The target was a cyclic nucleotide-binding protein from Chloroflexota, or possibly one domain of it.

Target sequence: MTAQKKTAYISLQHVTKNFPLTSGVFTALDDVNIAFRSSEFTCVVGRSGSGKSTLMNMITGIDKPTAGKIVVAGNPIQDFTENERAHWRGKNLGIVFQFYQLIPVLSLLENVMLPMQLLGETDLPKIEQKALRLLAAVNLKDQAHQRPERVSGGQQQCAAIARALANDPPILIADEPTGNLGSDDAAMVLDIFVNLVKEGKTVIMVTHDNDLAKQADRIIHLSDGKVVGDSNHSHQKAAKKTRKTSHEK

Starting nanobody (VHH) binder, numbered sequentially along the chain: QVQLVESGGGVVQPGRSLRLSCAASGFTFDPIAIGWYRQAPGKQRELVASIFILGDSTNYADSVKGRFTISRDNSKNTMYLQMNSLKPEDTAVYYCATASLIDGRYINYWGQGTQVTVSS

In silico complex, binder last:
């Protein structure tokens, strides 16, 4: 794992993303330069239309840039074919969406098993055991055989997080992961993210909520497709030292 | 856009059989999972039967186990629900559902439903 911490480094270099319009071009990202560190919780904050979702699509390889370079865990993903991006994404990224995207006909357990099966894992007892451990880690062991509609929205998001971790990805990326949740469930999801970073994962959350962003190690502000703020060293060190050096168990 | 169209519903007497079909059209039909749901008047929609294709497993609601059989025919992009020994409590609108993975997103598709009425 020591050598792999450097492979979780994420770099966007002069990234521009344009979308054609009937009468011109919409620039969703405009010369974006960001370097995400491994083993860090980073929050990208911006209003609707700021480019947050486009930025997430660049990092995940769901879409590709018009210009610029994107290196994720040592891979220049802007150069991948669609098949290469899909395979790389399945192995290296856990993705959490605002609206869970659990498959209703599958149990929570089957939903969590699915990413491992999609990568070609054939040892079903091993896959099932791992999926049960992941659900237990988010306090859903007793609901493992329930379908999504039988559990709360917070429990659905916890199951989606467990699914996102199924292939042991070094990177977790979340798009408004608490936007559909009440305050208690939102706090629980954010605690899961903080703990994943303590375990060595790299976590990126995009949100419009500045108060949620205060729990991150680093805050990047995005406006009109441009990075307009990046505050990661004075606020995070002081707050984390104060809160994490208490004898809380 | 994937479109799912159910057929084969109707009015039947208790103890008889019906076979429901769900035809998929639009994009290439390569589902991860397929299922049949039903909704009786005033009730919540419930899962009746499902196939998790990658896990090679089939699931049935307790109320239909032994009487209903879910199946699919990939050459026709069609899934089926064989319903034997029908009872009045099986009366409902039956919906087919599928799920696919597209561009890193799990996408769920639903049919519009077909009515099954079991009456004496």
């Amino acid at each position: 794992m020591t050598a792999q911490k450097k492979t979780a480094y994420i770099s966007l270099q002069h990234v521009t993303k344009n979308f054609p319009l009937t009468s011109g071009v919409f620039t969703a990202l405009d010369d974006v330069n960001i370097a995400f560190r491994s083993s860090e919780f980073t929050c990208v904050v911006g209003r609707s239309g700021s480019g947050k979702s486009t930025l997430m699509n660049m990092i995940t390889g769901i879409d590709k840039p018009t210009a610029g370079k994107i290196v994720v865990a040592g891979n220049p993903i802007q150069d991948f074919t669609e098949n290469e991006r899909a395979h790389w994404r399945g192995k290296n990224l856990g993705i959490v969406f605002q609206f869970y995207q659990l498959i209703p006909v599958l149990s929570l357990l089957e939903n969590v098993m699915l990413p491992m099966q999609l990568l070609g894992e054939t040892d079903l007892p091993k896959i099932e055991q791992k999926a049960l451990r992941l659900l237990a880690a988010v306090n859903l062991k007793d609901q493992a055989h329930q379908r999504p509609e039988r559990v709360s929205g917070g429990q659905q998001q916890c199951a989606a997080i467990a699914r996102a971790l199924a292939n042991d990805p070094p990177i977790l990326i979340a798009d408004e992961p608490t936007g559909n949740l009440g305050s208690d469930d939102a706090a629980m999801v954010l605690d899961i993210f903080v703990n994943l970073v303590k375990e060595g994962k790299t976590v990126i959350m995009v949100t419009h909520d500045n108060d949620l962003a205060k729990q991150a190690d680093r805050i990047i502000h995005l406006s009109d497709g441009k990075v307009v703020g990046d505050s990661n060293h004075s606020h995070q060190k002081a707050a984390k030292k104060t809160r994490k050096t208490s004898h809380e168990k | 856009q994937v479109q799912l169209v159910e057929s084969g519903g109707g009015v039947v007497q208790p103890g008889r059989s019906l076979r429901l079909s769900c035809a998929a059209s639009g994009f290439t039909f390569d589902p991860i999972a397929i299922g049949w749901y039903r909704q009786a008047p005033g009730k919540q929609r419930e899962l009746v039967a499902s196939i998790f294709i990658l896990g090679d497993s089939t699931n049935y609601a307790d109320s239909v186990k032994g009487r209903f059989t879910i199946s699919r025919d990939n050459s026709k992009n069609t899934m089926y629900l064989q319903m034997n020994s029908l009872k009045p409590e099986d009366t409902a609108v039956y919906y087919c559902a599928t799920a696919s993975l597209i561009d890193g997103r799990y996408i769920n598709y639903w049919g519009q439903g077909t009515q099954v009425t079991v009456s004496s």

All structures and outcomes described here were computed from models of the binding interface, and none was measured.

In trial 1, the mutation I32L in CDR1 of the binder was predicted to favor binding to the target. Ile32 had packed against target Ile103 and Leu114, and leucine kept both contacts while also reaching target Leu118. Its shape may have suited this hydrophobic patch better. The gain came even though binder Asp103 now lay near the like-charged target Glu82. The variant became the parent, the design on which further mutations were made.

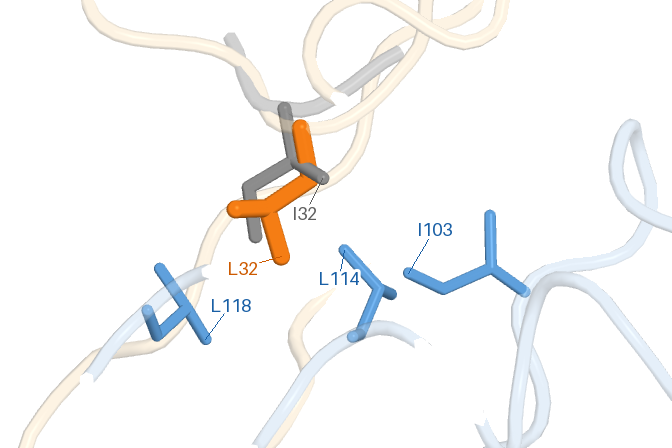
I32L beside target Ile103, Leu114 and Leu118, with the old side chain in gray, the new one in orange and target residues in blue. These views use one predicted model apiece and draw its polar contacts as dashes; the text counts only contacts that most of the models share.

When introduced into CDR2 in trial 2, G55T had essentially no effect on predicted binding. Gly55 only grazed target Gln117 and Leu124, whereas threonine rested against Leu124. This added packing at the edge of the interface brought no net benefit, and the parent was kept.

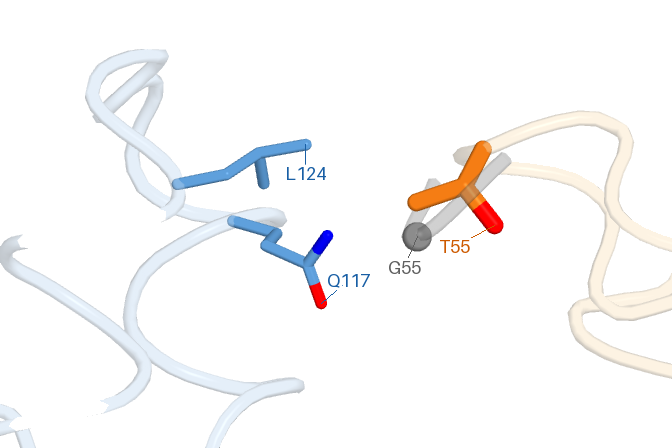
G55T with target Gln117 and Leu124.

Trial 3 compared the parent with a G55A variant, and the better predicted binder was the variant. Like glycine, alanine made only marginal contact with target Gln117 and Leu124, so the contacts did not explain the gain. One possibility was that its methyl group restricted the flexibility of CDR2. G55A was carried forward.

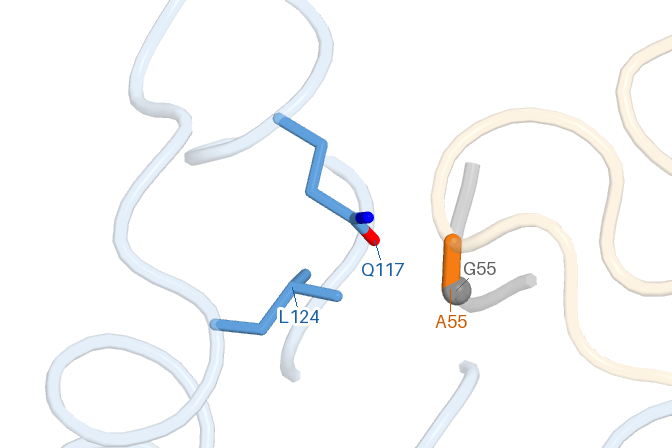
G55A with target Gln117 and Leu124.

In trial 4, F52L in CDR2 disfavored binding in the model. Phe52 had spanned target Leu106, Glu110, Leu114 and Gln117, but leucine reached only the first two. The backbone of binder Leu54 also lost its hydrogen bond to target Gln117, while binder Trp110 gained contact with target Pro104. Leucine seemed to give up part of the ring's packing without offering a new interaction of its own. The parent was retained.

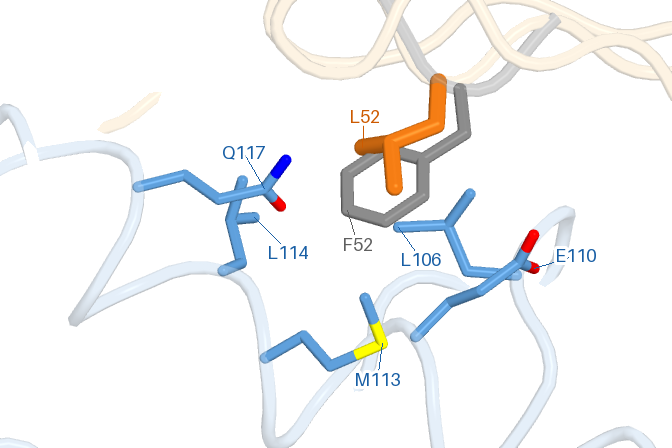
F52L with target Leu106, Glu110, Met113, Leu114 and Gln117.

Introduced into CDR1 in trial 5, A33I was predicted to impair binding severely. Ala33 sat against target Leu106 in the parent, but the variant could not be placed reliably on the target, so its contacts were unknown. The site may have had too little room for a larger, branched side chain. Alanine was kept.

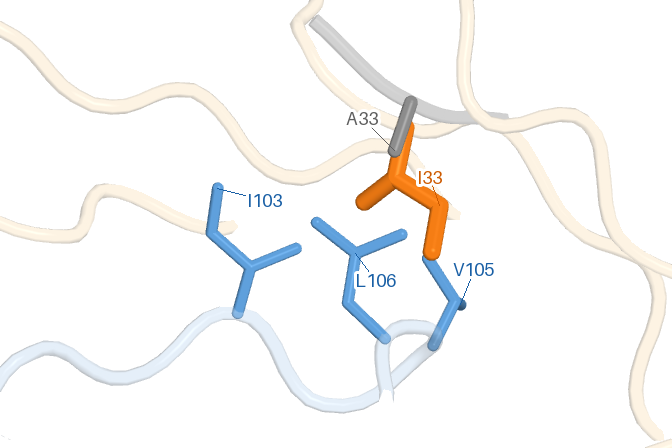
The A33I variant laid onto the parent's pose, with target Ile103, Val105 and Leu106.

Of the parent and the CDR2 variant L54P in trial 6, the parent was by far the better predicted binder. Leu54 packed against target Gln117 and Leu118 and made a backbone hydrogen bond to Gln117. Proline kept only the packing on Gln117. Its short ring, which constrains the backbone and leaves no amide hydrogen, was probably a poor substitute for leucine along this target helix. The mutation was discarded.

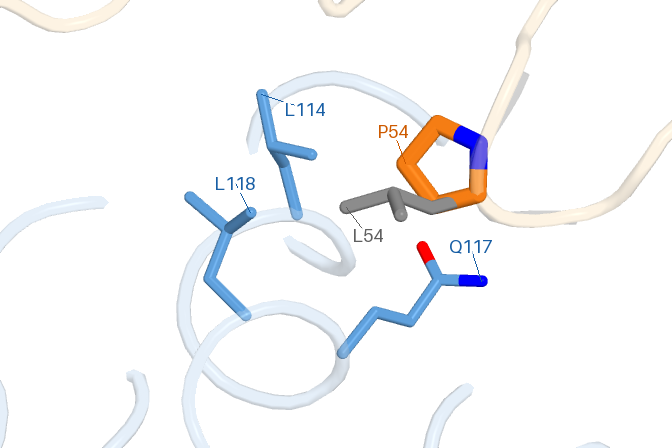
L54P with target Leu114, Gln117 and Leu118.

In trial 7, N108Y in CDR3 strongly disfavored predicted binding. Asn108 had formed a hydrogen bond to the backbone of target Leu102 and lain against target Pro104. Tyrosine contacted target Pro104 and Val105 but lost that bond, and the binder's framework residue Tyr37 lost its own bond to the Pro104 backbone. Extra packing apparently could not replace polar contacts with the main chain of this target loop, and Asn108 stayed.

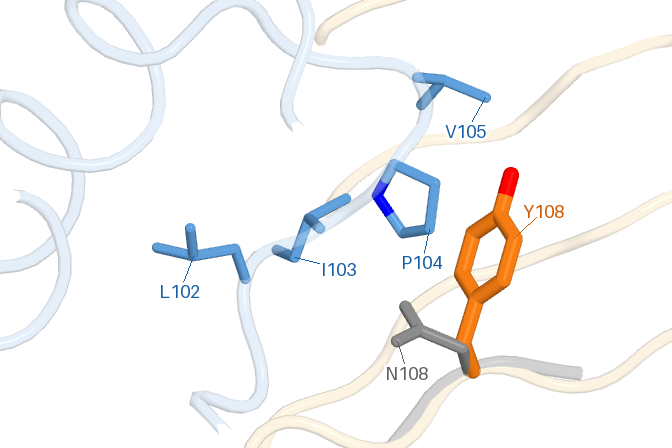
N108Y with target Leu102, Ile103, Pro104 and Val105.

When placed in CDR3 in trial 8, R105W impaired modelled binding. Arg105 lay against target Phe97, and tryptophan kept that contact while adding target Ile62 and Gln101. The broader packing did not account for the decline, although the charge or flexibility of arginine may have mattered. The parent was unchanged.

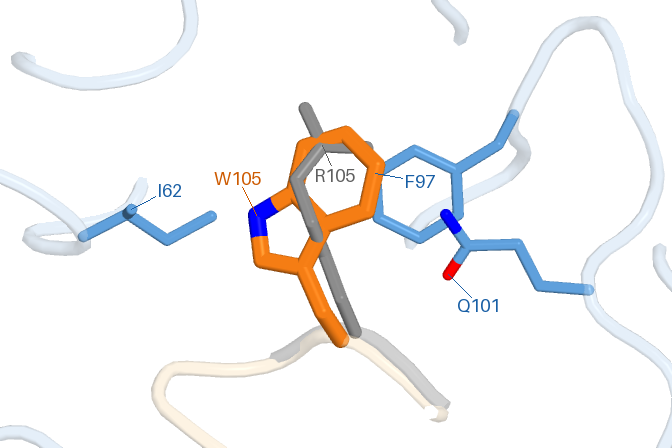
R105W with target Ile62, Phe97 and Gln101.

Between the parent and the CDR1 reversion L32I in trial 9, the parent was predicted to bind better. In this parent, which now carried Ala55, Leu32 contacted target Ile103 and Leu114, and isoleucine did the same. The contacts therefore left the difference unexplained. The result agreed with trial 1, but suggested that the preference for leucine did not depend on reaching target Leu118. Leu32 was retained.

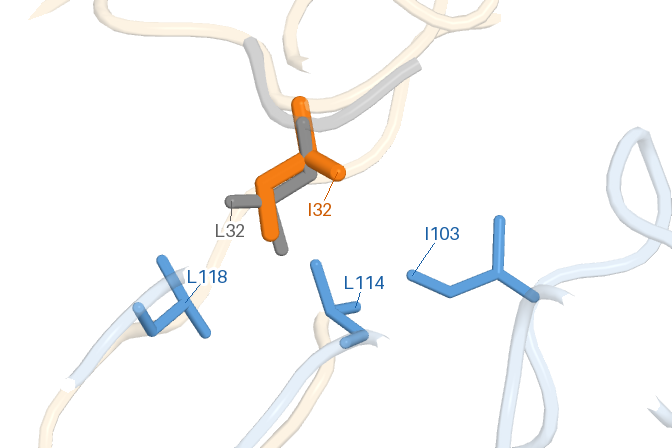
L32I with target Ile103, Leu114 and Leu118.

In trial 10, Y106H in CDR3 was computed to disfavor binding strongly. Tyr106 had nestled among target Gln101, Ile103, Leu114 and Arg163, with its backbone hydrogen-bonded to Gln101. The histidine variant yielded no dependable model of the complex. A smaller, more polar ring may have been unable to fill this partly hydrophobic site, and tyrosine was kept.

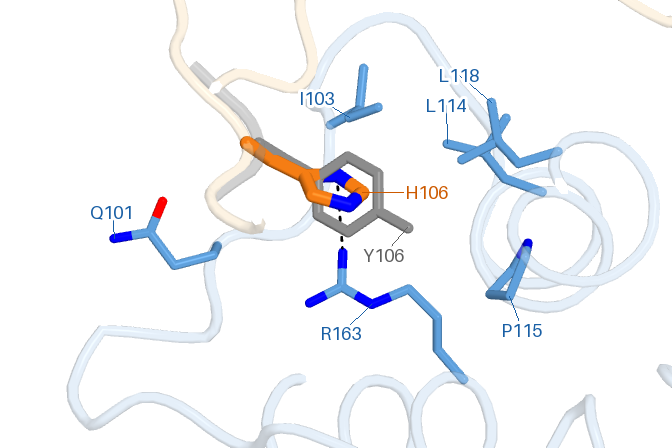
Y106H with nearby target residues, including Gln101, Ile103, Leu114 and Arg163.

Introducing I34W into CDR1 in trial 11 left predicted binding about the same. Both isoleucine and tryptophan merely brushed target Val105. That so large a change in size mattered so little suggested that this side chain pointed away from the interface, unlike that of its neighbor Ala33. The mutation was not adopted.

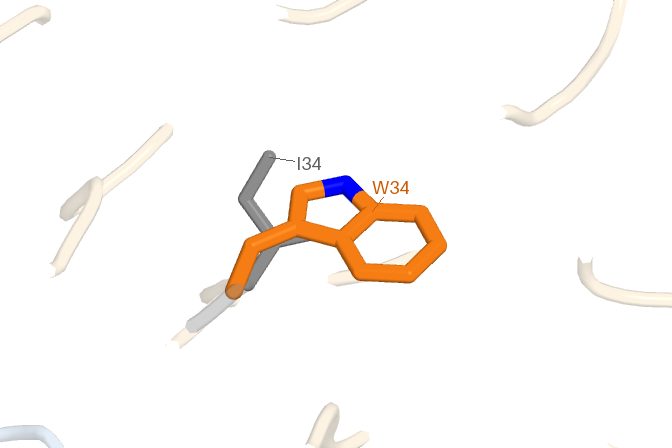
I34W, with no target residue close enough to be drawn.

Trial 12 set the parent against the CDR3 variant Y106A, and the prediction favored the parent by a wide margin. Alanine preserved the backbone hydrogen bond and packing with target Gln101 but lost target Ile103, Leu114 and Arg163. Binder Leu101 picked up contacts with target Leu114, Leu118 and Arg163. However, binder Leu32 parted from target Ile103, binder Leu54 parted from target Leu118, and binder Tyr37 lost its bond to the target Pro104 backbone. Together with trial 10, this implied that the tyrosine side chain helped seat the whole binder. Tyr106 remained.

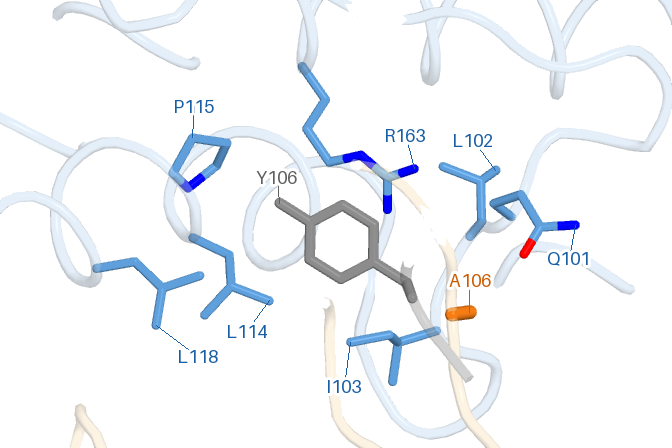
Y106A with nearby target residues, including Gln101, Ile103, Leu114, Leu118 and Arg163.

In trial 13, A55W in CDR2 greatly disfavored binding in the prediction. Ala55 had scarcely met target Gln117 and Leu124, whereas tryptophan pressed against Gln117. Binder Ser50 gained contact with target Val105, but binder Leu32, Ala33 and Phe52 lost their contacts with target Ile103, Leu106 and Glu110, respectively. The bulky indole probably shifted the binder, gaining contact at the rim at the expense of more central packing. Ala55 was kept.

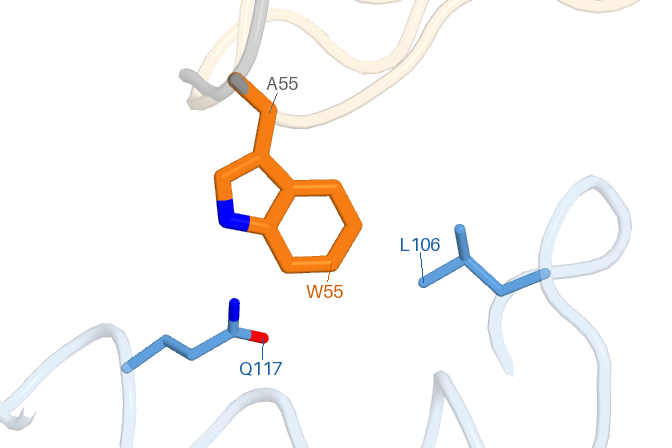
A55W, with the parent laid onto the variant's pose, beside target Leu106 and Gln117.

When introduced into CDR2 in trial 14, F52N improved predicted binding. Phe52 had packed against target Leu106, Glu110, Leu114 and Gln117, whereas asparagine kept the Leu106 contact and formed a hydrogen bond to Glu110. Binder Leu32 lost contact with target Leu114, and binder Leu54 lost its backbone bond to target Gln117. Leucine at position 52 had also shed packing and that backbone bond, yet had fared worse than phenylalanine. The likely difference was the asparagine amide, which could offer a hydrogen-bond donor to the glutamate carboxylate. F52N was carried forward.

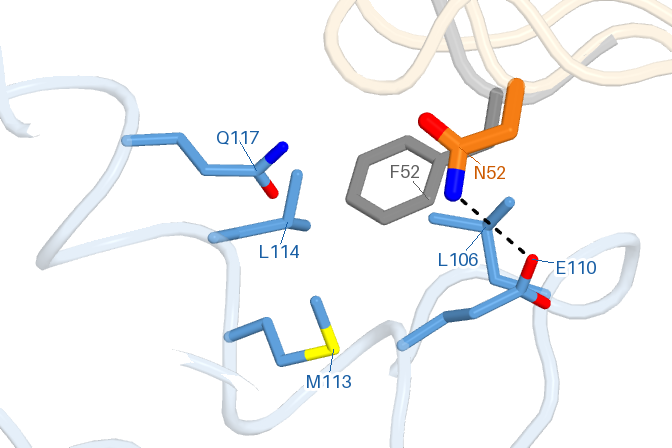
F52N with target Leu106, Glu110, Met113, Leu114 and Gln117.

Of the new parent and its CDR2 variant L54N in trial 15, the parent was expected to bind far better. Leu54 still lay against target Gln117 and Leu118, even without its backbone hydrogen bond. No reliable binding arrangement emerged with asparagine. Because the two residues are broadly similar in shape, the result pointed to a need for hydrophobic packing here, consistent with the loss of the Leu118 contact in L54P. Leucine was retained.

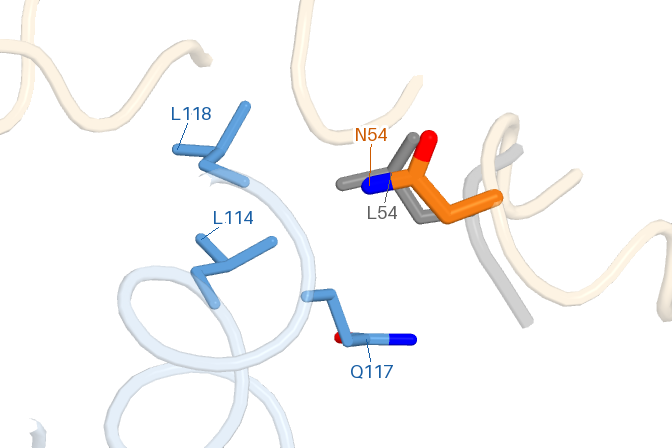
The L54N variant laid onto the parent's pose, with target Leu114, Gln117 and Leu118.

In trial 16, D103E in CDR3 had a roughly neutral influence on predicted binding. Binder Asp103 touched target Ile62 and lay close to the negatively charged target Glu82. Glutamate lost the Ile62 contact and left the like charges near each other. The packing thus appeared to contribute little, and any repulsion presumably persisted. The parent was kept.

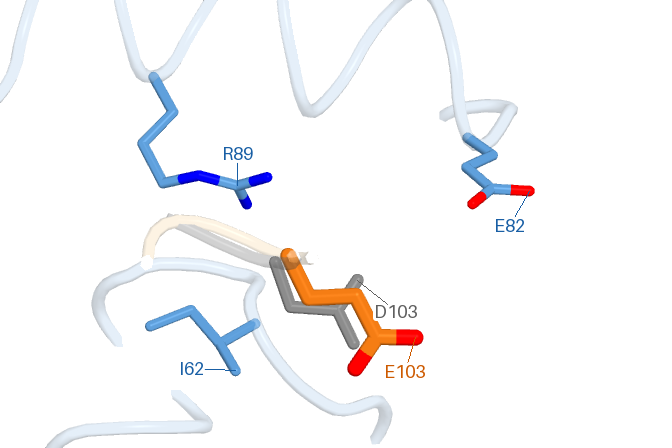
D103E with target Ile62, Glu82 and Arg89.

Placed in CDR1 in trial 17, A33K was predicted to impair binding greatly. Ala33 rested on target Leu106, and the lysine variant could not be positioned with confidence. Since hydrophobic isoleucine and charged lysine were both poorly tolerated, excess size was the simplest shared explanation. The mutation was rejected.

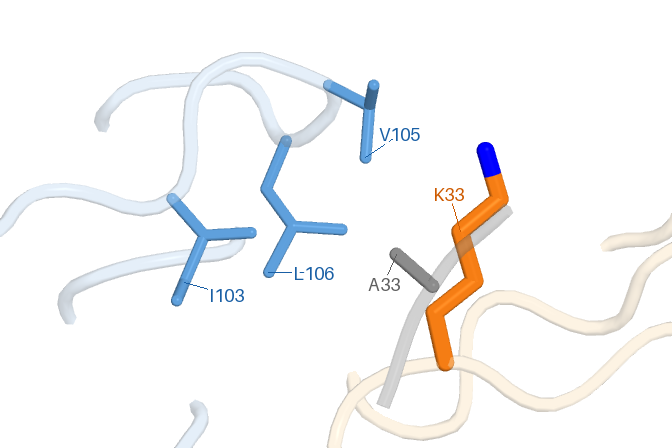
A33K with target Ile103, Val105 and Leu106.

The best design overall was the one obtained in trial 14, which carried I32L, F52N and G55A. It was predicted to bind far better than the starting nanobody, and its interface was modelled with confidence.

Final sequence: QVQLVESGGGVVQPGRSLRLSCAASGFTFDPLAIGWYRQAPGKQRELVASINILADSTNYADSVKGRFTISRDNSKNTMYLQMNSLKPEDTAVYYCATASLIDGRYINYWGQGTQVTVSS

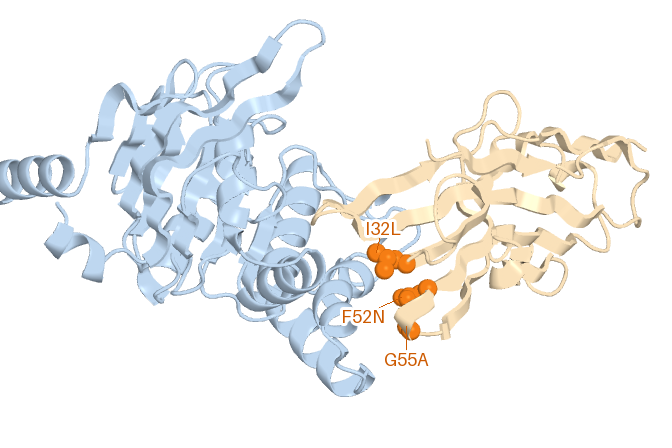
The whole final complex, with the target in pale blue, the binder in pale orange and the side chains that differ from the start as orange spheres.

Taken together, the predictions favored a binder that covered the target loop from Gln101 to Leu106 and the helical surface from Glu110 to Leu118, combining close hydrophobic packing with a few well-placed hydrogen bonds. On the binder, they favored the large aromatic Tyr106 against target Gln101, Ile103, Leu114 and Arg163, the hydrophobic Leu54 against target Gln117 and Leu118, and the small Ala33 against target Leu106. Leucine was preferred to isoleucine at binder position 32, beside target Ile103. Asparagine suited binder positions 52 and 108, where it bonded to target Glu110 and the target Leu102 backbone, respectively. Alanine was the best residue tried at binder position 55, and arginine outperformed tryptophan at 105. Binder Tyr37, Leu47 and Ser50 covered target Val105, and binder Ala99 met target Ile103, although none of these was varied.

The predictions argued against enlarging binder Ala33, placing a bulky aromatic residue at 55 or 108, shrinking Tyr106, replacing Leu54 with proline or asparagine, or using leucine at 52. The changes tried at binder positions 34 and 103 offered no gain. Added contact alone was a poor guide, and the predictions generally favored side chains whose size and polarity matched the target surface in front of them.